The target is a leucine-rich repeat domain-containing protein from Clostridium beijerinckii.

Target sequence: MECIKAGEFDILKSTSGIVKFNRKVPWGPGITGIPLVIPGKIGDIEIKSIGNSGFYECEYLTDVTIPDSVTSIGNNAFGRCVSLKSIIIPDSVKSIGHDAFYACDHAVFYVKSEKTKQYLITYGISPSRIILNTK

Starting antibody Fv, with its heavy and light chains each numbered sequentially: VH: QVQLQQSGAELVRPGTSVKMSCKAAGYDSTHKFMGWIKQRPGHGLEWIGDIFPGTGFRNYNEKFKVKATLTADTSSVTAYMQLSSLTSEDSAIYYCTRTGLGQFAYWGQGTLVTVSA VL: DIVMTQSPSSLAMSVGQKVTLSCKSSQSLSWDDDDYSMLAWYQQKPGQSPKMLVYFDSDRASGVPDRFIGSGSGTDFTLTISSVQAEDLADYFCQQSFNNPRTFGAGTKLELK

Co-folded model of the target and the binder:
């Protein structure tokens, strides 16, 4: 198991390339109102997926960048992230589990291709909440 | 510590409605879910639903979706639950809770509702 | 809905005895490769609100004595009280937070002999 630290706390953990928030971290600077950039690697291990319920109920999480090493987003991965304003979805994502963005009603999805935009629409994200940025 | 203060006991007639309140003391709780739980003798504990006061997002147990209406006032850090079309089945103690990471970490003292013909 | 089944329904014990309470869920309460389950234990004394004792199947809540030990995984969970004290006489409930609706077991009543 590999971890990413914010100050004295391990805020992310990875097992075999599956990344999750470390729920035993007290609510603090690593998550509360701070943009999160998930790295493409933790230690020597490439991050391949966002784990099931990995960030479930991370209530103060506002911004997330998902690295282009990630191919799947798990069930309920960002469920009840009620303060989430923006999330960057890379073209590498090929599957998104059920309810991955449940209760993320204010989130805007940034994508880099029309194909990913159409995938999110088919998944059920309102087109008005998807911003295509081809740069 | 978070403390939850609930409104007082209610004695009401069948077919009416009742609205109860739950106020969080001393902290900004608008960014945490406030839950509601029903307790009757012989029926245990039943989760009614929850609300996130900061956005007003609500989630209901399907069993209570018609019976209960959850609202919140973010300026006063108060959650409300209205129960409609009361019957004797609604006589219970109703707890509010503050949910920490999906668990019910803090509980109010409960509001006793008695529906009497 | 996830059904939570507790046993026994009641238990009479003497002070100092070890108590083991059982809670079983109708499906697993953990995601793949997690080392914890979305399972909590609550204590309710007569005339009082419930109080959380354990969350994530085994983590004790703040201020809870060390004699309260949660364990288990998958669908089978236990709460152990290593040496029962008089103040431990209460109803004990398990609760899952894996799915909505959140659901509770029917409870175990712990009484003093």
């Amino acid at each position: 198991m590999e971890c990413i630290k914010a100050g004295e706390f391990d805020i992310l953990k990875s097992t075999s390339g599956i990344v999750k928030f470390n729920r035993k971290v007290p609510w603090g600077p690593g998550i509360t109102g701070i943009p999160l950039v998930i790295p493409g690697k933790i230690g020597d291990i490439e991050i391949k997926s966002i784990g099931n319920s990995g960030f479930y109920e991370c209530e103060y999480l506002t911004d997330v960048t998902i690295p282009d090493s990630v191919t799947s987003i798990g069930n309920n991965a960002f469920g009840r992230c009620v303060s989430l304003k923006s999330i960057i979805i890379p073209d590498s994502v090929k599957s998104i589990g059920h309810d991955a963005f449940y209760a993320c009603d204010h989130a805007v999805f940034y994508v880099k291709s029309e194909k990913t935009k159409q995938y999110l629409i088919t998944y059920g994200i309102s087109p008005s909440r998807i911003i295509l940025n081809t740069k | 510590q978070v403390q939850l203060q609930q409104s007082g006991a209610e004695l009401v007639r069948p077919g009416t409605s009742v609205k109860m309140s739950c106020k969080a003391a001393g902290y900004d709780s608008t960014h945490k879910f406030m839950g509601w739980i029903k307790q009757r003798p012989g029926h245990g504990l039943e989760w009614i639903g929850d609300i996130f006061p900061g956005t007003g997002f609500r989630n209901y147990n399907e069993k209570f979706k018609v019976k209960a209406t959850l609202t919140a006032d973010t300026s006063s850090v108060t959650a409300y639950m209205q129960l409609s079309s009361l019957t004797s089945e609604d006589s219970a103690i109703y707890y509010c809770t503050r949910t920490g990471l999906g668990q019910f970490a803090y509980w109010g003292q409960g509001t006793l509702v008695t529906v009497s013909a | 809905d996830i059904v939570m089944t507790q046993s026994p329904s009641s238990l009479a014990m003497s002070v100092g005895q070890k108590v083991t309470l059982s809670c079983k869920s109708s499906q697993s309460l953990s995601w793949d490769d997690d080392d914890y389950s979305m399972l909590a234990w609550y204590q309710q004394k007569p005339g009082q609100s419930p109080k959380m004792l354990v969350y994530f199947d085994s983590d004790r809540a703040s201020g809870v004595p060390d004699r309260f030990i949660g364990s288990g995984s998958g669908t089978d969970f236990t709460l152990t009280i290593s040496s029962v004290q008089a103040e431990d006489l209460a109803d004990y409930f398990c609760q899952q937070s894996f799915n909505n609706p959140r659901t509770f077991g029917a409870g175990t009543k712990l009484e003093l002999k």

Every structure and outcome here is a computational prediction, not an experimental measurement.

What is the predicted binding consequence of light D33S, with the starting design as the reference?

Result: Reduced binding. Light Asp33, in CDR-L1, forms a salt bridge with target Lys20. Serine is shorter and uncharged, so the loss of that pairing is a likely cause, though the variant cannot be placed reliably on the target. The reference stays.

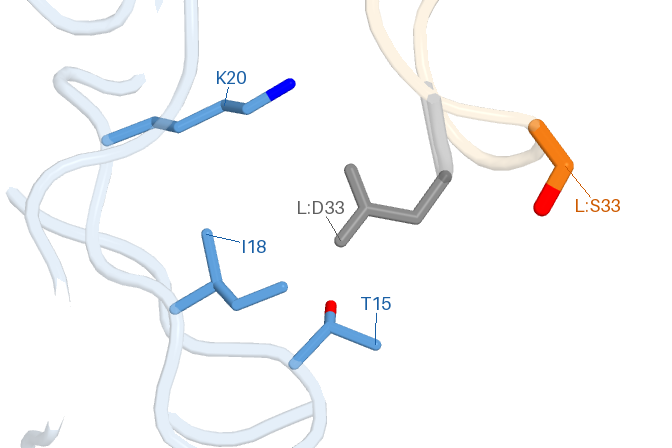
Light D33S laid onto the reference pose near target Thr15, Ile18 and Lys20, with the old side chain gray, the new one orange and target residues blue. Throughout, dashed lines are the polar contacts of just the one model drawn; only those that persist from model to model count as bonds in the text.

Is the light D35N variant predicted to bind better than the reference?

Result: No, it is predicted to be a poorer binder. Light Asp35, also in CDR-L1, only grazes target Lys13. Asparagine keeps the shape but removes the charge, and the pose becomes uncertain. Attraction to the lysine may matter even without close contact. The swap is dropped.

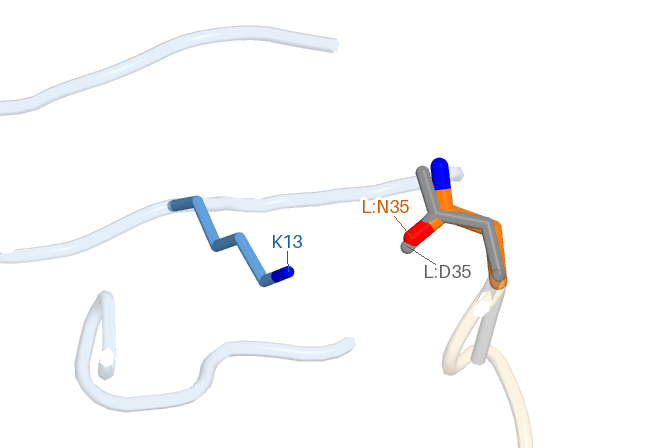
Light D35N laid onto the reference pose beside target Lys13.

What does light M38K do to predicted affinity?

Result: It raises it. Light Met38 in CDR-L1 has no lasting contact with the target, and lysine only brushes target Ser53 and Tyr56. The benefit may be indirect: light Asp33 gains backbone-mediated hydrogen bonds with target Lys20 and Asn52, and heavy Leu101 gains one with target Glu57, although light Trp31 stops resting against target Ser53. This variant becomes the reference.

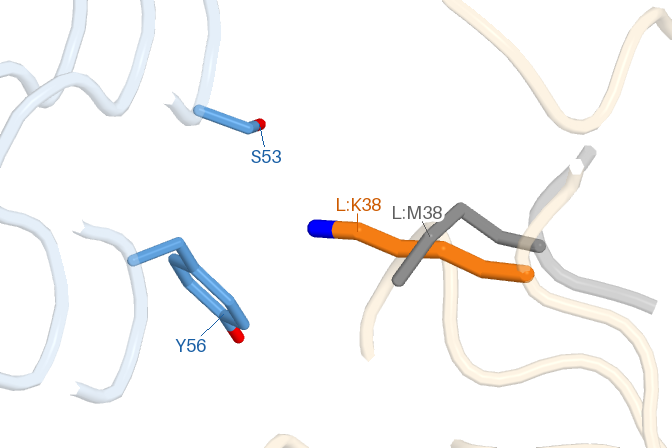
Light M38K with target Ser53 and Tyr56.

What is the binding verdict on heavy G102S with light D33F?

Result: Strongly unfavorable, with much weaker predicted binding. In the reference, the backbone of heavy Gly102 in CDR-H3 hydrogen-bonds to target Glu57, while light Asp33 nestles against target Ile18, Lys20 and Asn52. A bulky, uncharged phenylalanine cannot supply the salt bridge to that lysine. The variant has no dependable pose, and the blame cannot be divided between the swaps. Neither is kept.

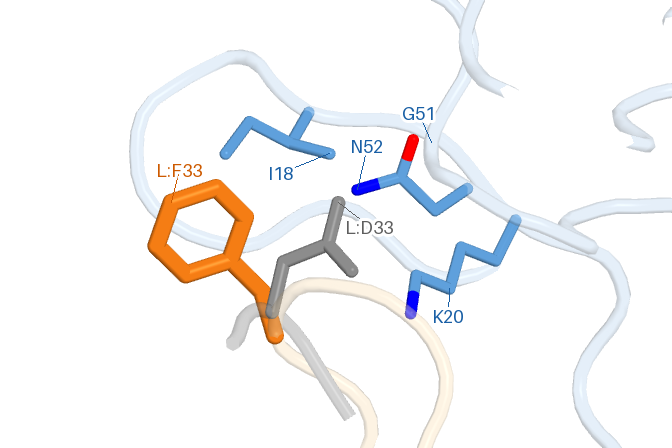
Light D33F laid onto the reference pose among target Ile18, Lys20, Gly51 and Asn52.

How does predicted binding respond to heavy F33E together with light D33T, D35G and D59Y?

Result: It is greatly reduced, and no reliable pose emerges. Heavy Phe33 in CDR-H1 lies against target Glu59, Arg80 and Val82, so glutamate would trade a broad ring for a negative charge beside another. The light swaps remove the salt bridges from Asp33 to target Lys20 and from Asp35 to target Lys13, plus the CDR-L2 aspartate near target Arg23 and Lys24. Any of these could contribute, and all are discarded.

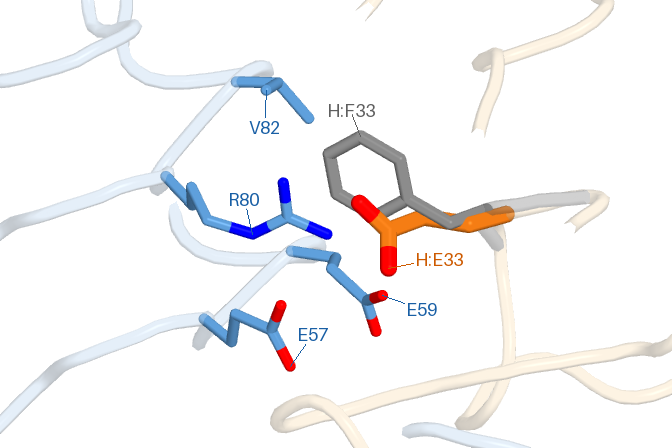
Heavy F33E laid onto the reference pose with target Glu57, Glu59, Arg80 and Val82.

Does heavy G102L make a better predicted binder than the reference?

Result: Yes, it is the better binder in the prediction. Glycine offers only a backbone hydrogen bond to target Glu57, whereas leucine settles against target Arg23, Tyr56 and Glu57, apparently filling unused space. Heavy Lys32 and Phe33 also gain contact with target Tyr60 and Glu57, respectively. These gains seem to outweigh lost backbone bonds and the closer approach of heavy Asp50 to the like-charged target Glu57. The swap is carried forward.

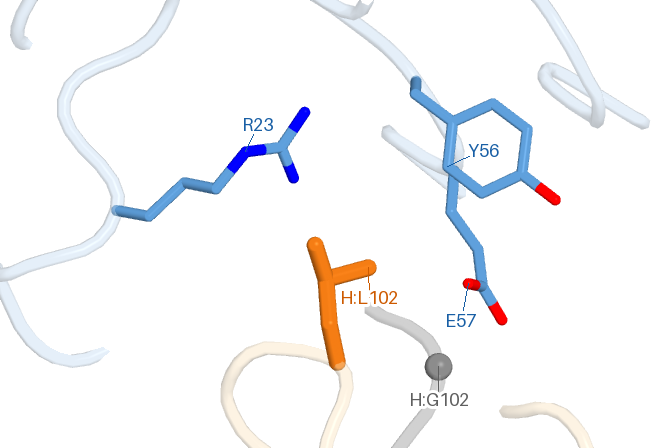
Heavy G102L with target Arg23, Tyr56 and Glu57.

What happens to expected affinity with heavy H31F?

Result: It falls. Heavy His31 in CDR-H1 rests against target Tyr60, but phenylalanine only skims that residue and target Glu59. Heavy Phe57 also loses contact with target Val82. The smaller, polar ring seems to fit this spot better, and histidine stays.

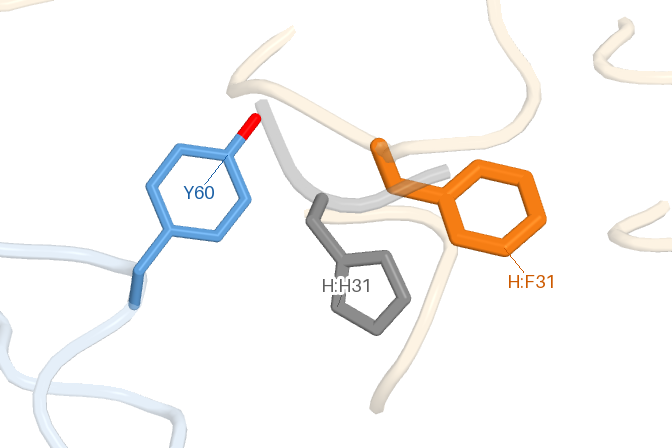
Heavy H31F beside target Tyr60.

What is the verdict on light D59H?

Result: Strongly unfavorable, with far weaker modelled binding. Light Asp59 in CDR-L2 forms a salt bridge with target Lys24 in this reference. Histidine has no negative charge to offer, and the variant's placement is uncertain. Since this swap stands alone, it points to the aspartate as an important anchor. The reference is unchanged.

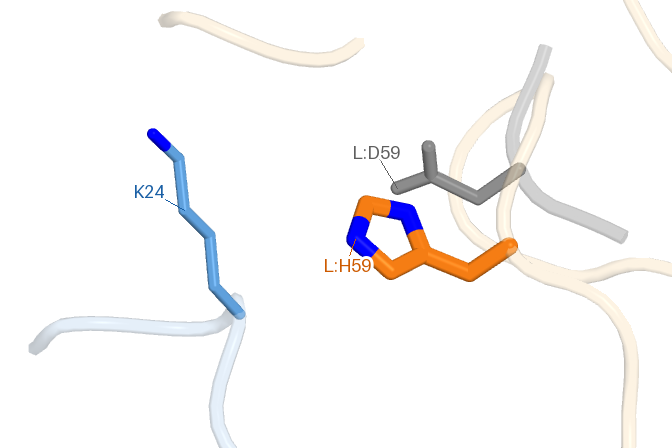
Light D59H beside target Lys24.

What is the predicted consequence of pairing heavy F57Y with light N100H?

Result: Enhanced binding. In CDR-H2, heavy Tyr57 keeps the ring's contacts with target Val82 and Ala103 and adds a hydrogen bond to target Tyr102. In CDR-L3, light Asn100 has only glancing contact with target Tyr56 and Arg80, while histidine hydrogen-bonds to the first and leans on the second. Either swap or both may be responsible, and both enter the reference.

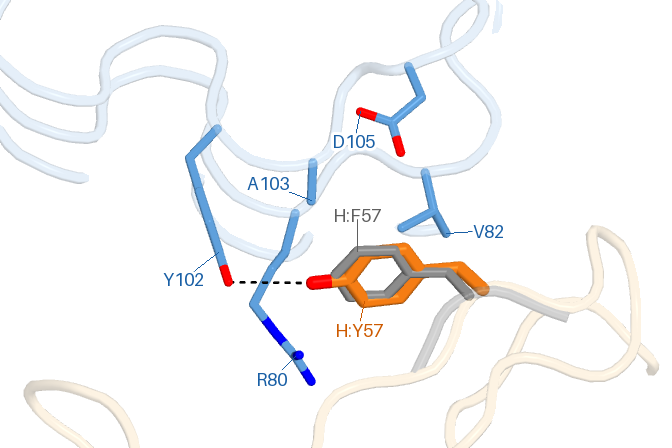
Heavy F57Y with target Arg80, Val82, Tyr102, Ala103 and Asp105.

Is the variant with heavy Y57L and light D34P expected to outperform the reference?

Result: No, it is expected to bind far more poorly. Leucine removes the ring that covers target Val82 and Ala103, and the hydroxyl that reaches target Tyr102. Proline removes light Asp34's salt bridge to target Lys20 and may constrain CDR-L1. With two swaps and no trustworthy pose, the cause stays open. Both are set aside.

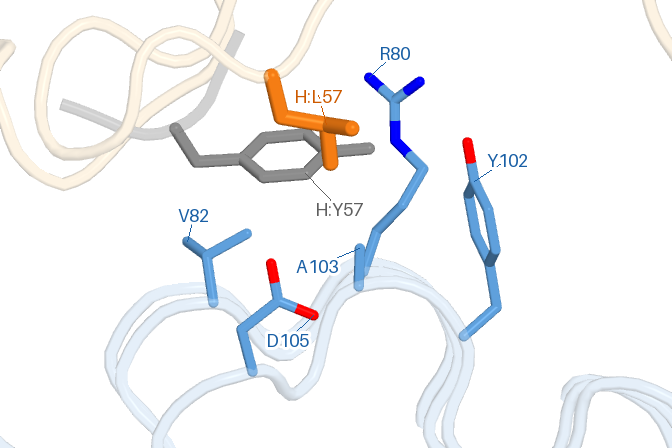
Heavy Y57L with target Arg80, Val82, Tyr102, Ala103 and Asp105.

What does heavy T99S do to computed affinity?

Result: It leaves it about the same. Neither threonine nor serine at this CDR-H3 position makes sustained contact with the target, so losing a methyl group plausibly matters little. The reference keeps threonine.

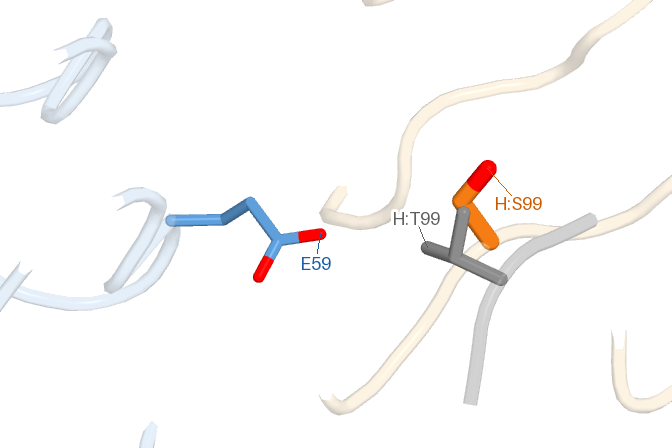
Heavy T99S, shown with target Glu59.

What is the binding verdict on heavy Y27F, K32R, F52D and L102K together?

Result: Strongly unfavorable, with much weaker predicted binding and an unresolved pose. In CDR-H1, heavy Tyr27 has no regular target contact and heavy Lys32 only brushes target Trp27 and Glu59. The other swaps look more disruptive. Aspartate replaces a CDR-H2 ring lying against target Glu59 and Val82, and lysine replaces a leucine lying against target Arg23 and Glu57. Each could put like charges together, though neither is tested alone. None is retained.

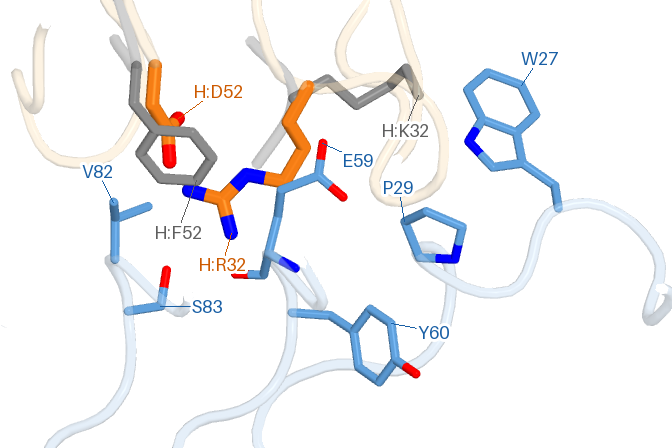
Heavy K32R and F52D laid onto the reference pose with target Trp27, Pro29, Glu59, Tyr60, Val82 and Ser83.

How is binding predicted to change with heavy F33L plus light W31F, D35S and F56G?

Result: It is greatly reduced. Heavy Phe33 loses the ring spanning target Glu57, Glu59, Arg80 and Val82. Light Trp31 in CDR-L1, which lies against target Asn52 and Asn75, shrinks and loses the donor for its hydrogen bond to target Ser53. Light Asp35 gives up the charge that pairs with target Lys13, and light Phe56 in CDR-L2 loses the ring against target Arg23. No convincing pose remains to separate these effects, and the reference stands.

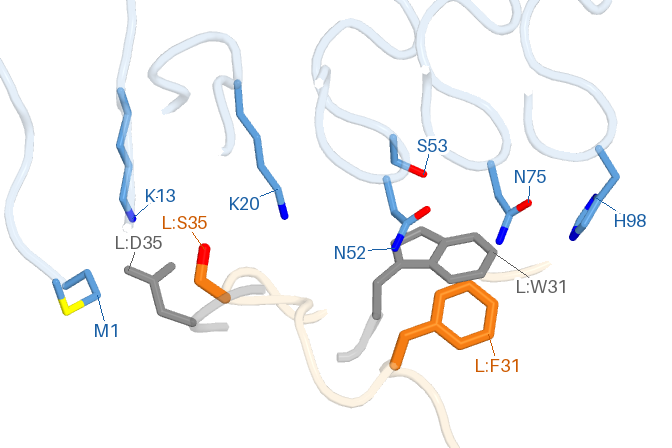
Light W31F and D35S laid onto the reference pose with target Met1, Lys13, Lys20, Asn52, Ser53, Asn75 and His98.

Do heavy T55V and L101H, with light Y36E and P101Q, give a better predicted binder?

Result: Yes, predicted binding improves. Light Tyr36 in CDR-L1 and heavy Leu101 in CDR-H3 hardly reach target Arg23. In their place, light Glu36 forms salt bridges with target Lys20 and Arg23, and heavy His101 hydrogen-bonds to the Arg23 backbone and rests on target Lys24. Heavy Val55 in CDR-H2 turns a faint contact with target Val82 into a hydrophobic fit, while light position 101 in CDR-L3 still has no steady contact.

Elsewhere, heavy Lys32 gains a salt bridge to target Glu59, but light Asp33 loosens from target Lys20 and heavy Tyr57 loses its hydrogen bond. The credit belongs to the set, which becomes the reference.

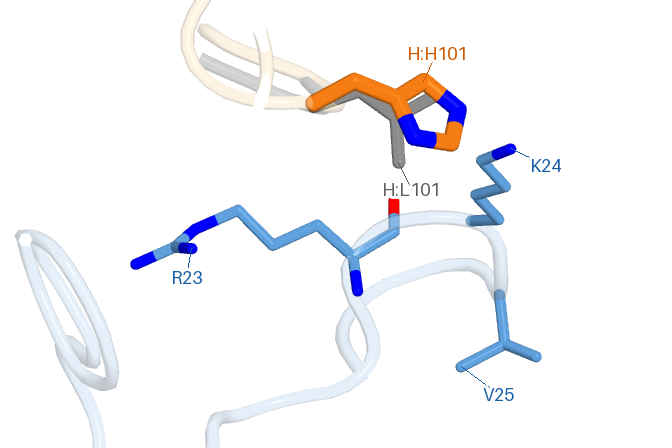
Heavy L101H with target Arg23, Lys24 and Val25.

What do heavy H31K and L102D do to predicted affinity?

Result: They reduce it. Heavy Lys31 keeps histidine's contact with target Tyr60 but not with target Thr32. Heavy Asp102 loses leucine's hold on target Arg23, Tyr56 and Glu57, perhaps repelled by the glutamate. The contacts of heavy His101 and the heavy Lys32 salt bridge also go, and new bonds from light Asp35 to target Lys20 and Asn52 apparently do not compensate. Neither swap is kept.

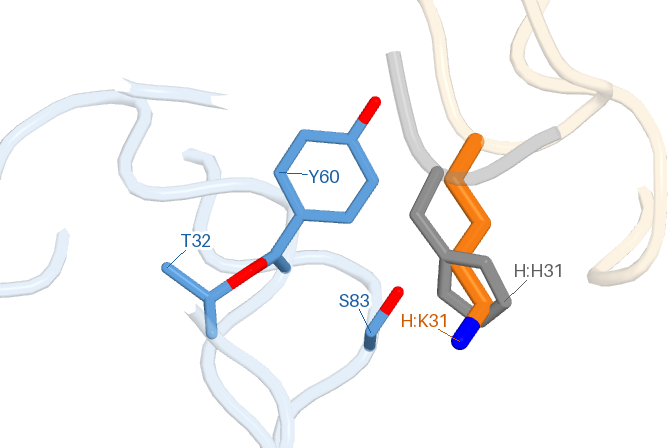
Heavy H31K with target Thr32, Tyr60 and Ser83.

What is the verdict on heavy N59Y with light E36Y?

Result: Unfavorable, with weaker predicted binding. Heavy position 59 in CDR-H2 only skims target Arg80 and Tyr102 with either side chain. Restoring light Tyr36 removes the salt bridges to target Lys20 and Arg23, leaving faint contact with the arginine, although light Asp33 re-engages the lysine. The lost glutamate is the likelier cause, but it is not isolated. The reference holds.

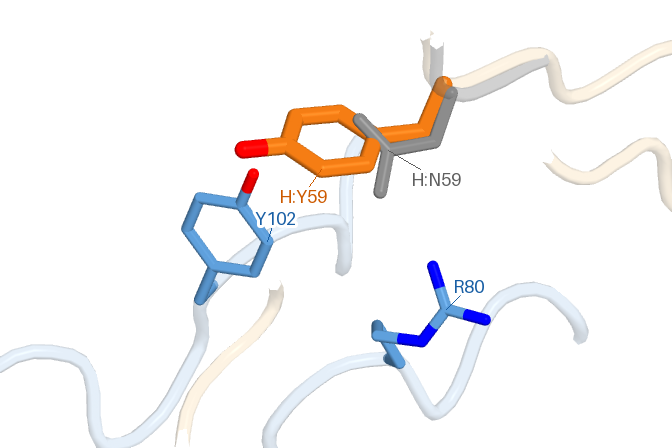
Heavy N59Y with target Arg80 and Tyr102.

What is the predicted effect of heavy Y27K and F33Y with light E36V and F98N?

Result: Greatly reduced binding. Light Val36 cannot form the salt bridges to target Lys20 and Arg23. Heavy Tyr33 keeps most of the ring contacts and hydrogen-bonds to the backbone of target Arg80, but loses contact with target Glu57 and the backbone bond to target Glu59. Heavy position 27 and light position 98, in CDR-L3, lose marginal contacts with target Pro29 and Asn76, respectively. The heavy Lys32 salt bridge also disappears. The losses probably add up, and the variant is dropped.

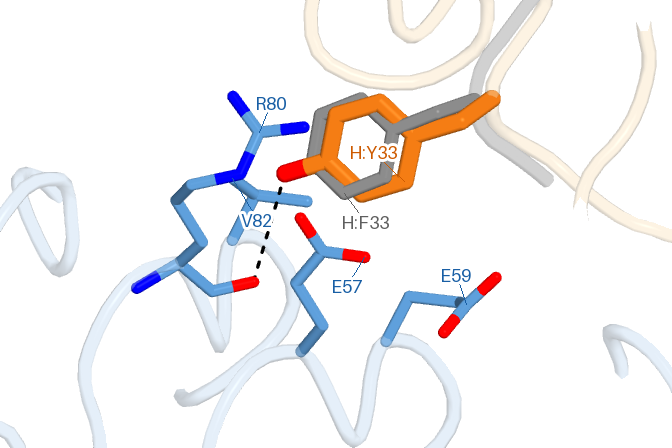
Heavy F33Y with target Glu57, Glu59, Arg80 and Val82.

The best design overall carries heavy T55V, F57Y, L101H and G102L with light Y36E, M38K, N100H and P101Q. It is predicted to bind far better than the start, with a confidently modelled interface.

Final sequence: VH: QVQLQQSGAELVRPGTSVKMSCKAAGYDSTHKFMGWIKQRPGHGLEWIGDIFPGVGYRNYNEKFKVKATLTADTSSVTAYMQLSSLTSEDSAIYYCTRTGHLQFAYWGQGTLVTVSA VL: DIVMTQSPSSLAMSVGQKVTLSCKSSQSLSWDDDDESKLAWYQQKPGQSPKMLVYFDSDRASGVPDRFIGSGSGTDFTLTISSVQAEDLADYFCQQSFNHQRTFGAGTKLELK

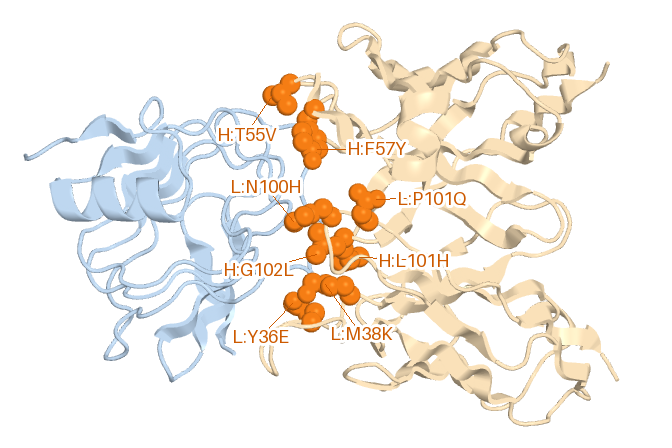
The whole final complex, with the target pale blue, the binder pale orange and side chains that differ from the start as orange spheres.

The predictions favor acidic light-chain side chains facing the target's basic patch: Glu36 at target Lys20 and Arg23, and Asp59 at target Lys24. Light Asp33, Asp34 and Asp35 are also worth keeping. Their contacts shift between designs, but every variant that replaces one fares worse. Opposite charges likewise pair heavy Asp50 with target Arg80, heavy Lys32 with target Glu59, and light Arg102 with target Glu57.

Around target Glu59, Arg80, Val82 and Ala103, the predictions favor a nonpolar cover from heavy Phe33, Phe52, Val55 and Tyr57. Leucine suits heavy position 102, against target Arg23, Tyr56 and Glu57, and light Phe56 adds a ring against the arginine. Rings that can also hydrogen-bond serve at light Trp31, light His100 and heavy His101, while heavy His31 fits against target Tyr60. Light Lys38 appears to help indirectly.

The changes to avoid, on these predictions, are neutralizing the light-chain acids, shrinking the contacting aromatics, and placing charges at heavy 33, 52 or 102, though much of that evidence comes from combined swaps.